# Tuning an antibody against a Bacteroidales sialidase

The target is an exo-alpha-sialidase from Bacteroidales, or possibly one domain of it. The site is a patch of strands and adjoining loops, mixing hydrophobic and polar residues.

Target sequence: MPTMVSSGRELICISQKDAHHLDYSTNDGRTWTPRYANSSYGTFLDLLYYGQELLAITSKGLYYSTNDGRTWTPRFTGTTYGDFLTLVNGGKELLAQTSKGLYYSTNEGRTWIKRP

Starting antibody Fv: VH: QVQLVQSGAEVKKPGSSVKVSCKASGGNFRKYAIGWVRQAPGQGLEWMGVIITVFQSADYPQRFQGRVTITADESTATAYMELRSLRSDDTAVYYCARENLSSNRGSNKFYWGQGTLVTVSS VL: DIQMTQSPSSLSASVGDRVTITCRASDMIGNYLNWYQHKPGEAPKLLIYSARRLQTGVPSRFSGSGSGTDFTLTINNLQPEDFATYYCQQFYHLLTSFGGGTKVEIK

Predicted structure:
């Protein structure tokens, strides 16, 4: 299953042809159009809508977009928490699996606390 | 569109266990929370627990701790609920329900399985 | 552990009435609240999601209001098919919970 998220109006996925790219669909995944076709942020590993932002794990760290993946800003690119692997929207908490374990954030991924 | 298809009705004796399956076709199973709800005759809806499929991490209300195990198999896109030490008051319709955790949860909808009747009688 | 207190537990009403059902959360849940209609032999039917948003295909005589901890479901111009049990559900915490239900019966 490809990584895919919904903005409510569009589906956005990591391109199956090239993980540096994002595609979008306005017809429930029947056809796909390029959304992001650059390699500036490395390969996309995961996508998640959280609050007013689209979050991405990339090979270069955790990034966010306020325009549905058209442009991206760093959120956290250090190594303190290990490599981010998966994001899950836990509601009041943002949840992440990293190479160092399960973490949560109460501030949109700016800082993280390890779950026991 | 996502569909949840549950296993069929079961008749069980007190003291035994039951394992109900819930296959989630369509969408991204890895990002699902799959919950289980039951309704006994004449009773309200009762939440039994939830699993975040990718983490294999399940949580249960205190009243079900120790009796319920919820698991998920990503390769078959199927979640399971096992209820042990069955009593006659466990007779109920059991539902699975899923929430997509890759979206903002404030606008999320739950999708429900068709229900599985479990009858516990001697 | 978010407890949902729903009232009344039952009410009697006539066709054409306006009925009001309330739900109170033991903690702040924002707009993370759904309303369901439930009839025997069927899965719960979503009426209102995100506290106030009407589900597609649900008649506009149903409405939801509130945020935070106090929520209301209103049924205007009650119809014969509206005699059912209604539940609120918080989904702010992944371990969700339901209110006790409100049975709406014909007078």

All structures and binding effects here come from computation, not experiment. Numbering runs sequentially along each chain. Antibody residues carry VH or VL, and unprefixed residues belong to the target. Each step mutates the template, the best design so far.

## Step 1: VH L101Y/N104S and VL Y92S

What happens when VH Leu101 (against Val88 and Asn89), VH Asn104 (against Tyr49 through Gly51) and VL Tyr92 (against Lys92) change together?

Predicted binding is essentially unchanged, so the template stays. The antibody shifts: VH Tyr101 lies along Asn89 through Gly91, VH Ser104 makes little contact, and VL Ser92 bonds backbone to backbone with Lys92. New salt bridges elsewhere, to Asp68 and Arg115, may offset lost hydrogen bonds.

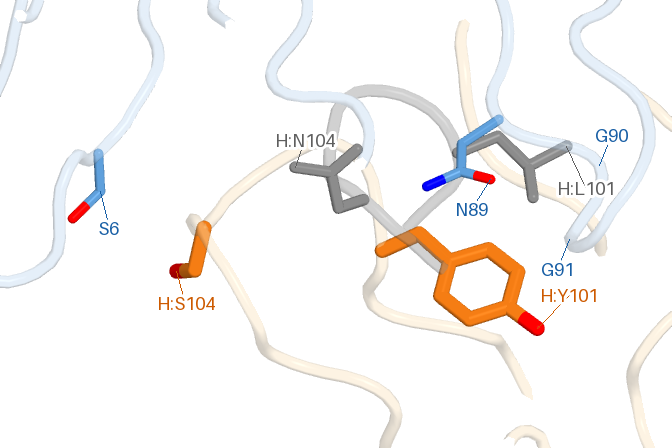
VH L101Y/N104S near Ser6, Asn89 and Gly91, with the old binder overlaid on the new pose (old side chains gray, new orange, target blue). Each close-up shows one of several predicted models, with close polar atoms joined by dashes; the text counts only contacts that most of the models share.

## Step 2: VH S107N

VH Ser107, in CDR-H3, has no steady target contact. Does a longer amide matter?

The calculation has no real preference, and the mutation is dropped. VH Asn107 finds no steady partner either.

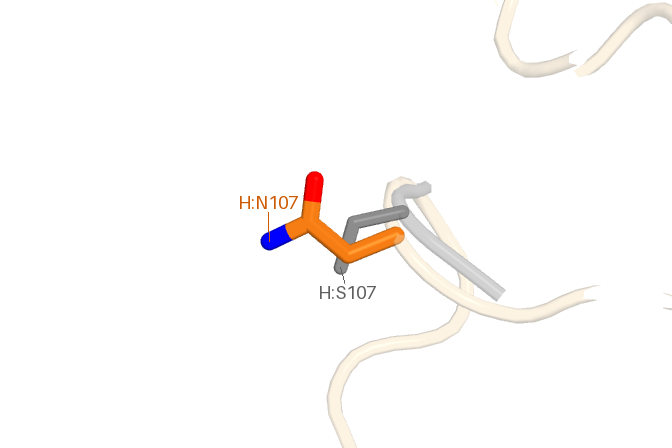
VH S107N, with no target residue close enough to draw.

## Step 3: VH N104R

VH Asn104 rests on Tyr49 through Gly51 and hydrogen-bonds to the Gly51 backbone. How does arginine compare?

Predicted binding stays about level, leaving the template as it is. VH Arg104 bonds to the Ser6 and Ser7 backbone and forms a salt bridge with Asp68. Losing the Gly51 bond, and the VH Ser103 bond to Asn89, may cancel those gains.

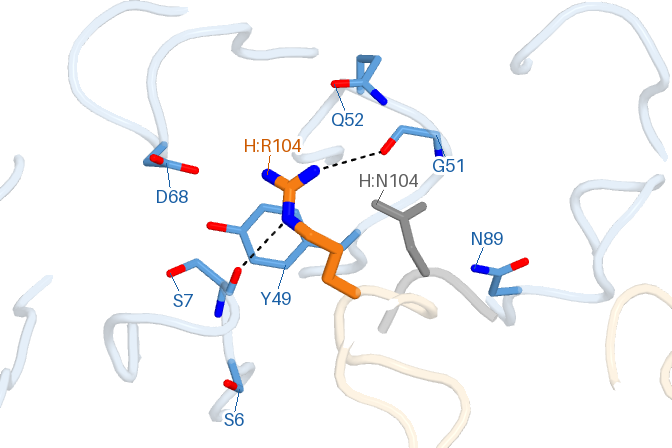
VH N104R with Ser6, Ser7, Tyr49, Gly51 and Asp68.

## Step 4: VH K31W

In CDR-H1, VH Lys31 forms a salt bridge with Asp46 and bonds to the backbone of Leu47 and Leu87. What does tryptophan do here?

The mutant is predicted to bind worse and is set aside. VH Trp31 leans on Met1 and Thr86, the antibody shifts, and VH Leu101 loses its hold on Val88 and Asn89. Lysine's charged tip probably anchors the pose in a way the ring cannot.

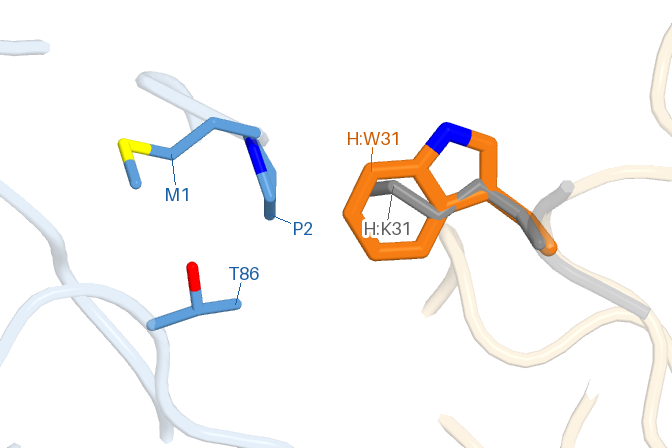
VH K31W near Met1, Pro2 and Thr86, with the old binder overlaid on the new pose.

## Step 5: VH R105Q

VH Arg105 sits against Asn89. What if it becomes a neutral glutamine?

Predicted binding is about the same, and arginine stays. VH Gln105 only grazes Tyr50, Gly51 and Asn89, suggesting that the original contact contributes little.

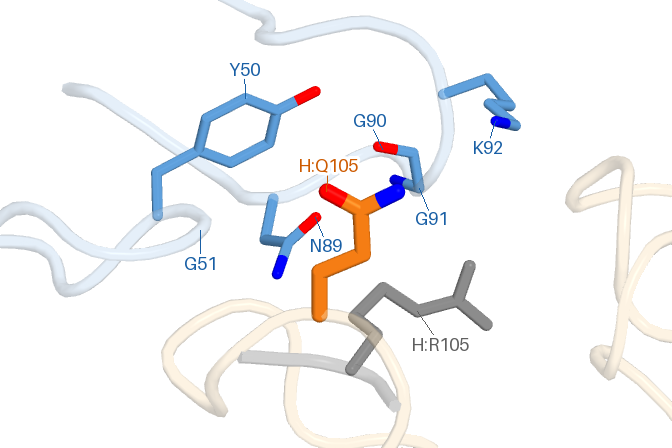
VH R105Q with Tyr50, Gly51 and Asn89 through Lys92.

## Step 6: VH K31I/S102G/R105Y

VH Lys31 pairs with Asp46, VH Ser102 bonds backbone to backbone with Tyr49, and VH Arg105 touches Asn89. How do isoleucine, glycine and tyrosine fare in their places?

Predicted binding is far weaker, and the set is discarded. No reliable pose emerges. Losing the lysine's charge and loosening CDR-H3 with glycine are plausible causes, but their effects cannot be separated.

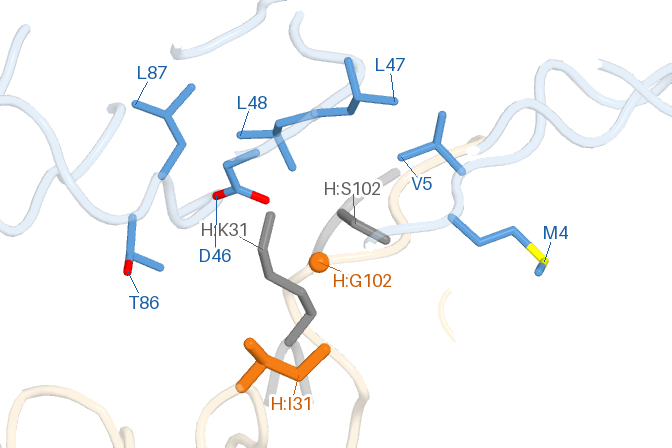
VH K31I/S102G with Asp46, Leu47, Leu48 and Leu87.

## Step 7: VH S103D

VH Ser103 hydrogen-bonds to Asn89 through its own backbone. Does an acidic side chain change anything?

Predicted binding hardly moves, so serine remains. VH Asp103 reaches the Ser6 backbone but gives up the Asn89 bond, apparently an even trade.

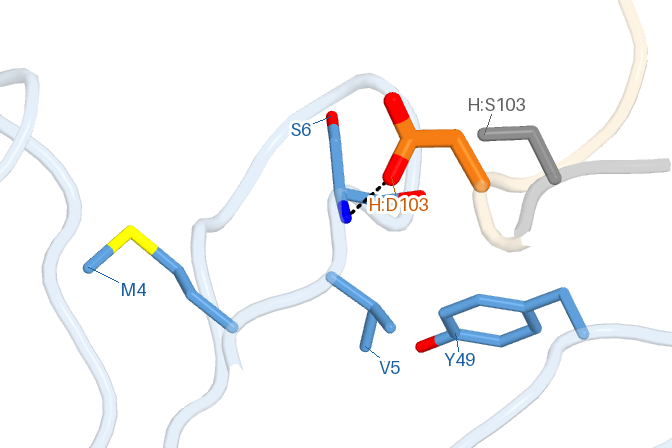
VH S103D with Met4, Val5, Ser6 and Tyr49.

## Step 8: VL Y92G

VL Tyr92, in CDR-L3, lies against Lys92. What follows from removing its side chain?

The calculation is indifferent, and the template stands. VL Gly92 merely brushes Gly90 and Lys92, while VL Met28 gains a bond to Lys92 and VH Asp59 a salt bridge with Arg115. Either the ring matters little or these contacts compensate.

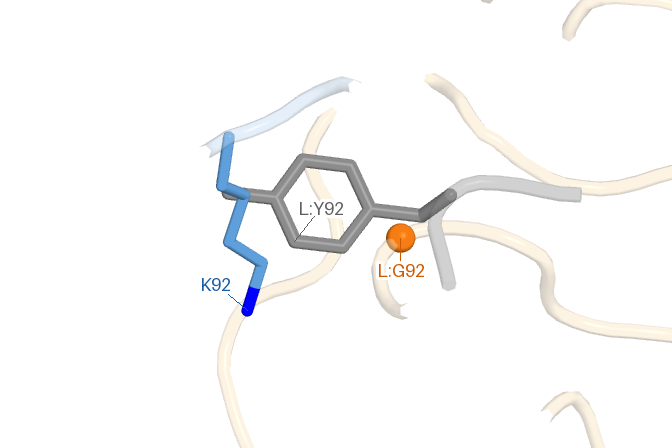
VL Y92G beside Lys92.

## Step 9: VH S103N

What about asparagine in place of VH Ser103, whose backbone bonds to Asn89?

Predicted binding is improved, and this becomes the template. VH Asn103 settles against Ser6 and hydrogen-bonds to its backbone while keeping the Asn89 bond. The neutral amide seems to add a contact where aspartate only exchanges one.

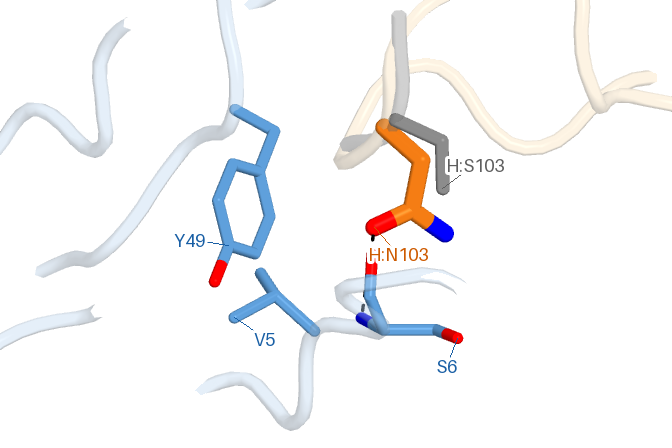
VH S103N with Val5, Ser6 and Tyr49.

## Step 10: VH E99R/N104R/S107N

VH Glu99 and VH Ser107 lack steady target contacts, while VH Asn104 touches Tyr49 through Gly51 and now Asn89. What comes of changing all three?

The result is a better predicted binder, and all three mutations are carried forward. VH Arg104 again engages Ser6, Ser7, Tyr49 and Asp68. VH Asn107 now bonds to the Asn89 backbone, as VH Asn103 loses its own bond to that residue. VH Arg99 has no steady target contact.

VH N104R and VH S107N are each neutral in the starting design, so the gain may reflect cooperation within the loop, the charge reversal at VH 99, or both.

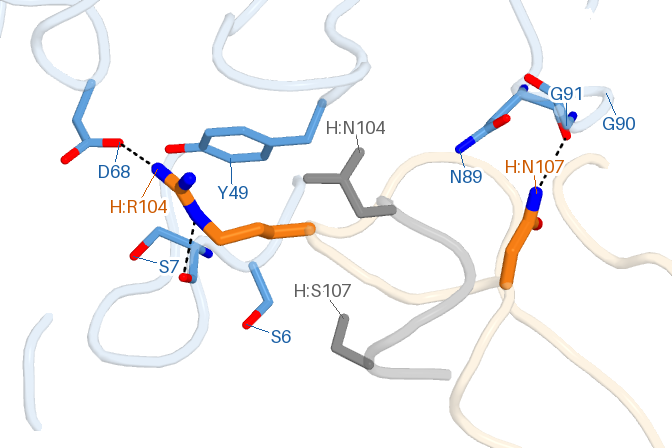
VH N104R/S107N with Ser6, Ser7, Tyr49, Asp68 and Asn89.

## Step 11: VH N103H

VH Asn103 holds the Ser6 backbone. How does histidine, another hydrogen-bonding residue, compare?

It is disfavored by the calculation, so asparagine stays. VH His103 loses Ser6 and only skims Asn89, and VH Asn107 no longer nestles against Asn89. The ring probably cannot match the amide's geometry.

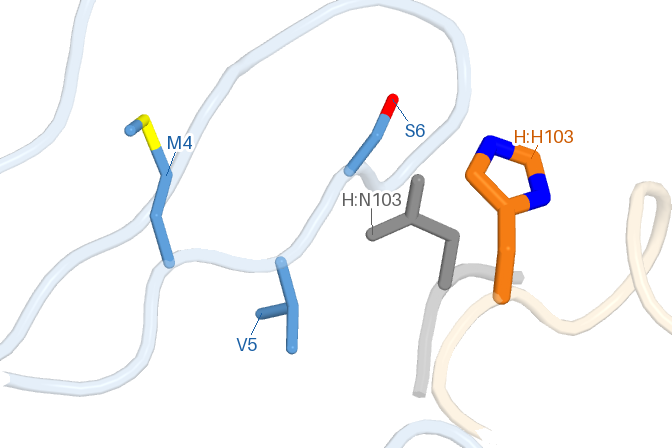
VH N103H with Met4, Val5 and Ser6.

## Step 12: VH S102N/N103F and VL L94R

VH Ser102 contacts Leu48 and Tyr49, VH Asn103 holds Ser6, and VL Leu94 touches Gly90. What do larger residues do at all three?

Predicted binding is sharply reduced, and none is kept. The antibody cannot be placed with confidence. Phenylalanine lacks the amide that bonds to Ser6, but either of the other mutations could also be responsible.

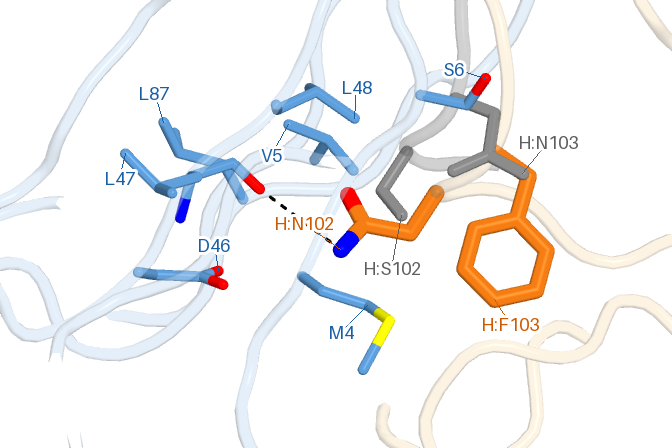
VH S102N/N103F with Met4 through Ser6 and Asp46 through Leu48.

## Step 13: VH S57T

VH Ser57, in CDR-H2, makes no lasting contact with the target. Does an extra methyl group register?

The mutant is predicted to bind better and becomes the template. VH Thr57 has no steady partner either, so contacts do not explain the gain. Its branched side chain might steady the loop.

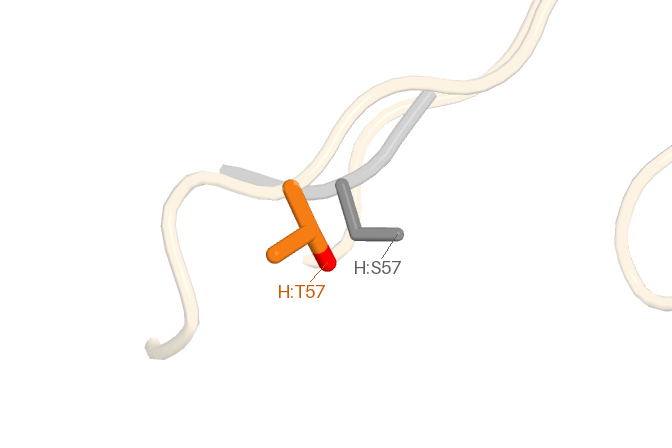
VH S57T, with no target residue near enough to show.

## Step 14: VH R104Y

VH Arg104 links Ser6, Ser7, Tyr49 and Asp68. What happens with tyrosine there?

This is a far poorer predicted binder, so arginine is retained. VH Tyr104 makes only glancing contact with Tyr49, and packing on Leu48, Thr86 and Asn89 loosens elsewhere. VH Arg105 takes over the Asp68 salt bridge, which suggests that charge pairing alone cannot replace the lost backbone bonds and fit.

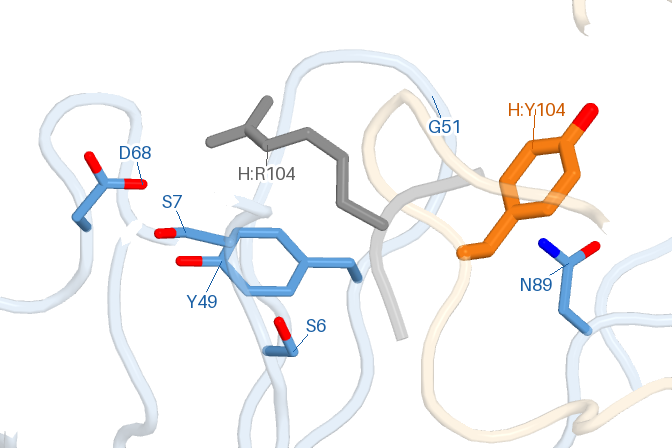
VH R104Y with Ser6, Ser7, Tyr49 and Asp68.

## Step 15: VH V54D

VH Val54, in CDR-H2, rests on Thr86. How does the similarly sized aspartate fare?

The calculation strongly disfavors it, and valine stays. The antibody adopts a different pose, with VH Asp54 scarcely reaching Gln97. Burying a charge beside the hydrophobic patch under VH Phe55 is probably too costly.

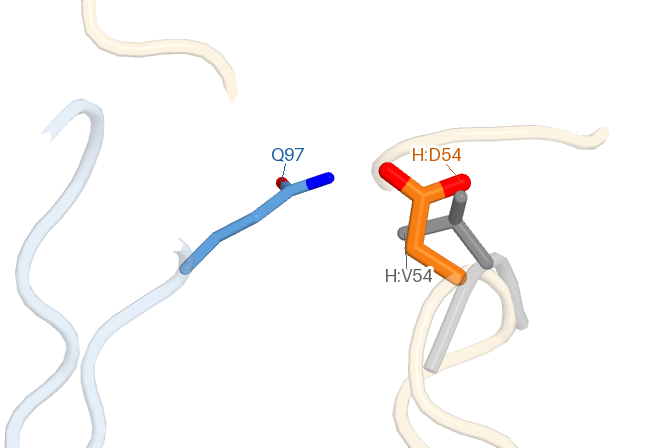
VH V54D near Gln97, with the old binder overlaid on the new pose.

## Step 16: VH R104V

What if compact valine replaces VH Arg104, with its links to Ser6, Ser7, Tyr49 and Asp68?

Predicted binding is much weaker, and the template is kept. VH Val104 touches only Met4, and VH Ser102 loses Leu48 and Tyr49. Small polar residues are tolerated at VH 104 in earlier designs, so either hydrophobic ones suit it poorly or the remodeled loop now depends on arginine.

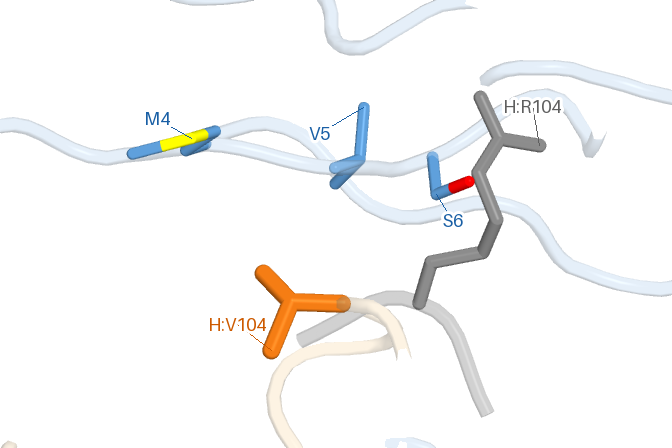
VH R104V with Met4, Val5 and Ser6.

## What this target wants

The best design comes from step 13 and carries VH S57T/E99R/S103N/N104R/S107N, with VL unchanged. It is predicted to bind far better than the start, through a confidently modeled interface.

Final sequence: VH: QVQLVQSGAEVKKPGSSVKVSCKASGGNFRKYAIGWVRQAPGQGLEWMGVIITVFQTADYPQRFQGRVTITADESTATAYMELRSLRSDDTAVYYCARRNLSNRRGNNKFYWGQGTLVTVSS VL: DIQMTQSPSSLSASVGDRVTITCRASDMIGNYLNWYQHKPGEAPKLLIYSARRLQTGVPSRFSGSGSGTDFTLTINNLQPEDFATYYCQQFYHLLTSFGGGTKVEIK

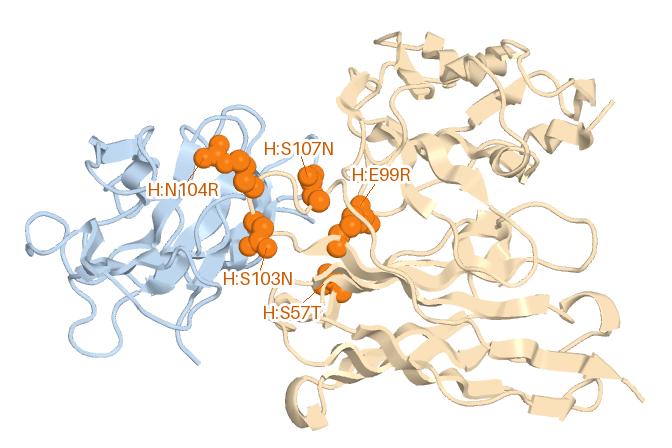
The final complex, with the target pale blue, the antibody pale orange and mutated side chains as orange spheres.

The predictions favor a hydrophobic core flanked by positive charges. VH Val54, VH Phe55 and VH Leu101 cover the patch around Thr86 and Val88, though the phenylalanine is untested by mutation. VH Lys31 pairs with Asp46, and VH Arg104, in the final loop, with Asp68.

They also favor hydrogen bonds along CDR-H3: from its backbone to Ser6, Tyr49 and Asn89, from a neutral amide at VH 103 to Ser6, and, as part of a combination, from VH Asn107 to Asn89. Threonine is preferred at VH 57 despite making no steady contact, while VH 105 and VL 92 appear tolerant.

The changes to avoid, by these calculations, are hydrophobic or aromatic residues at VH 31 and VH 104, rings at VH 103, and a negative charge at VH 54.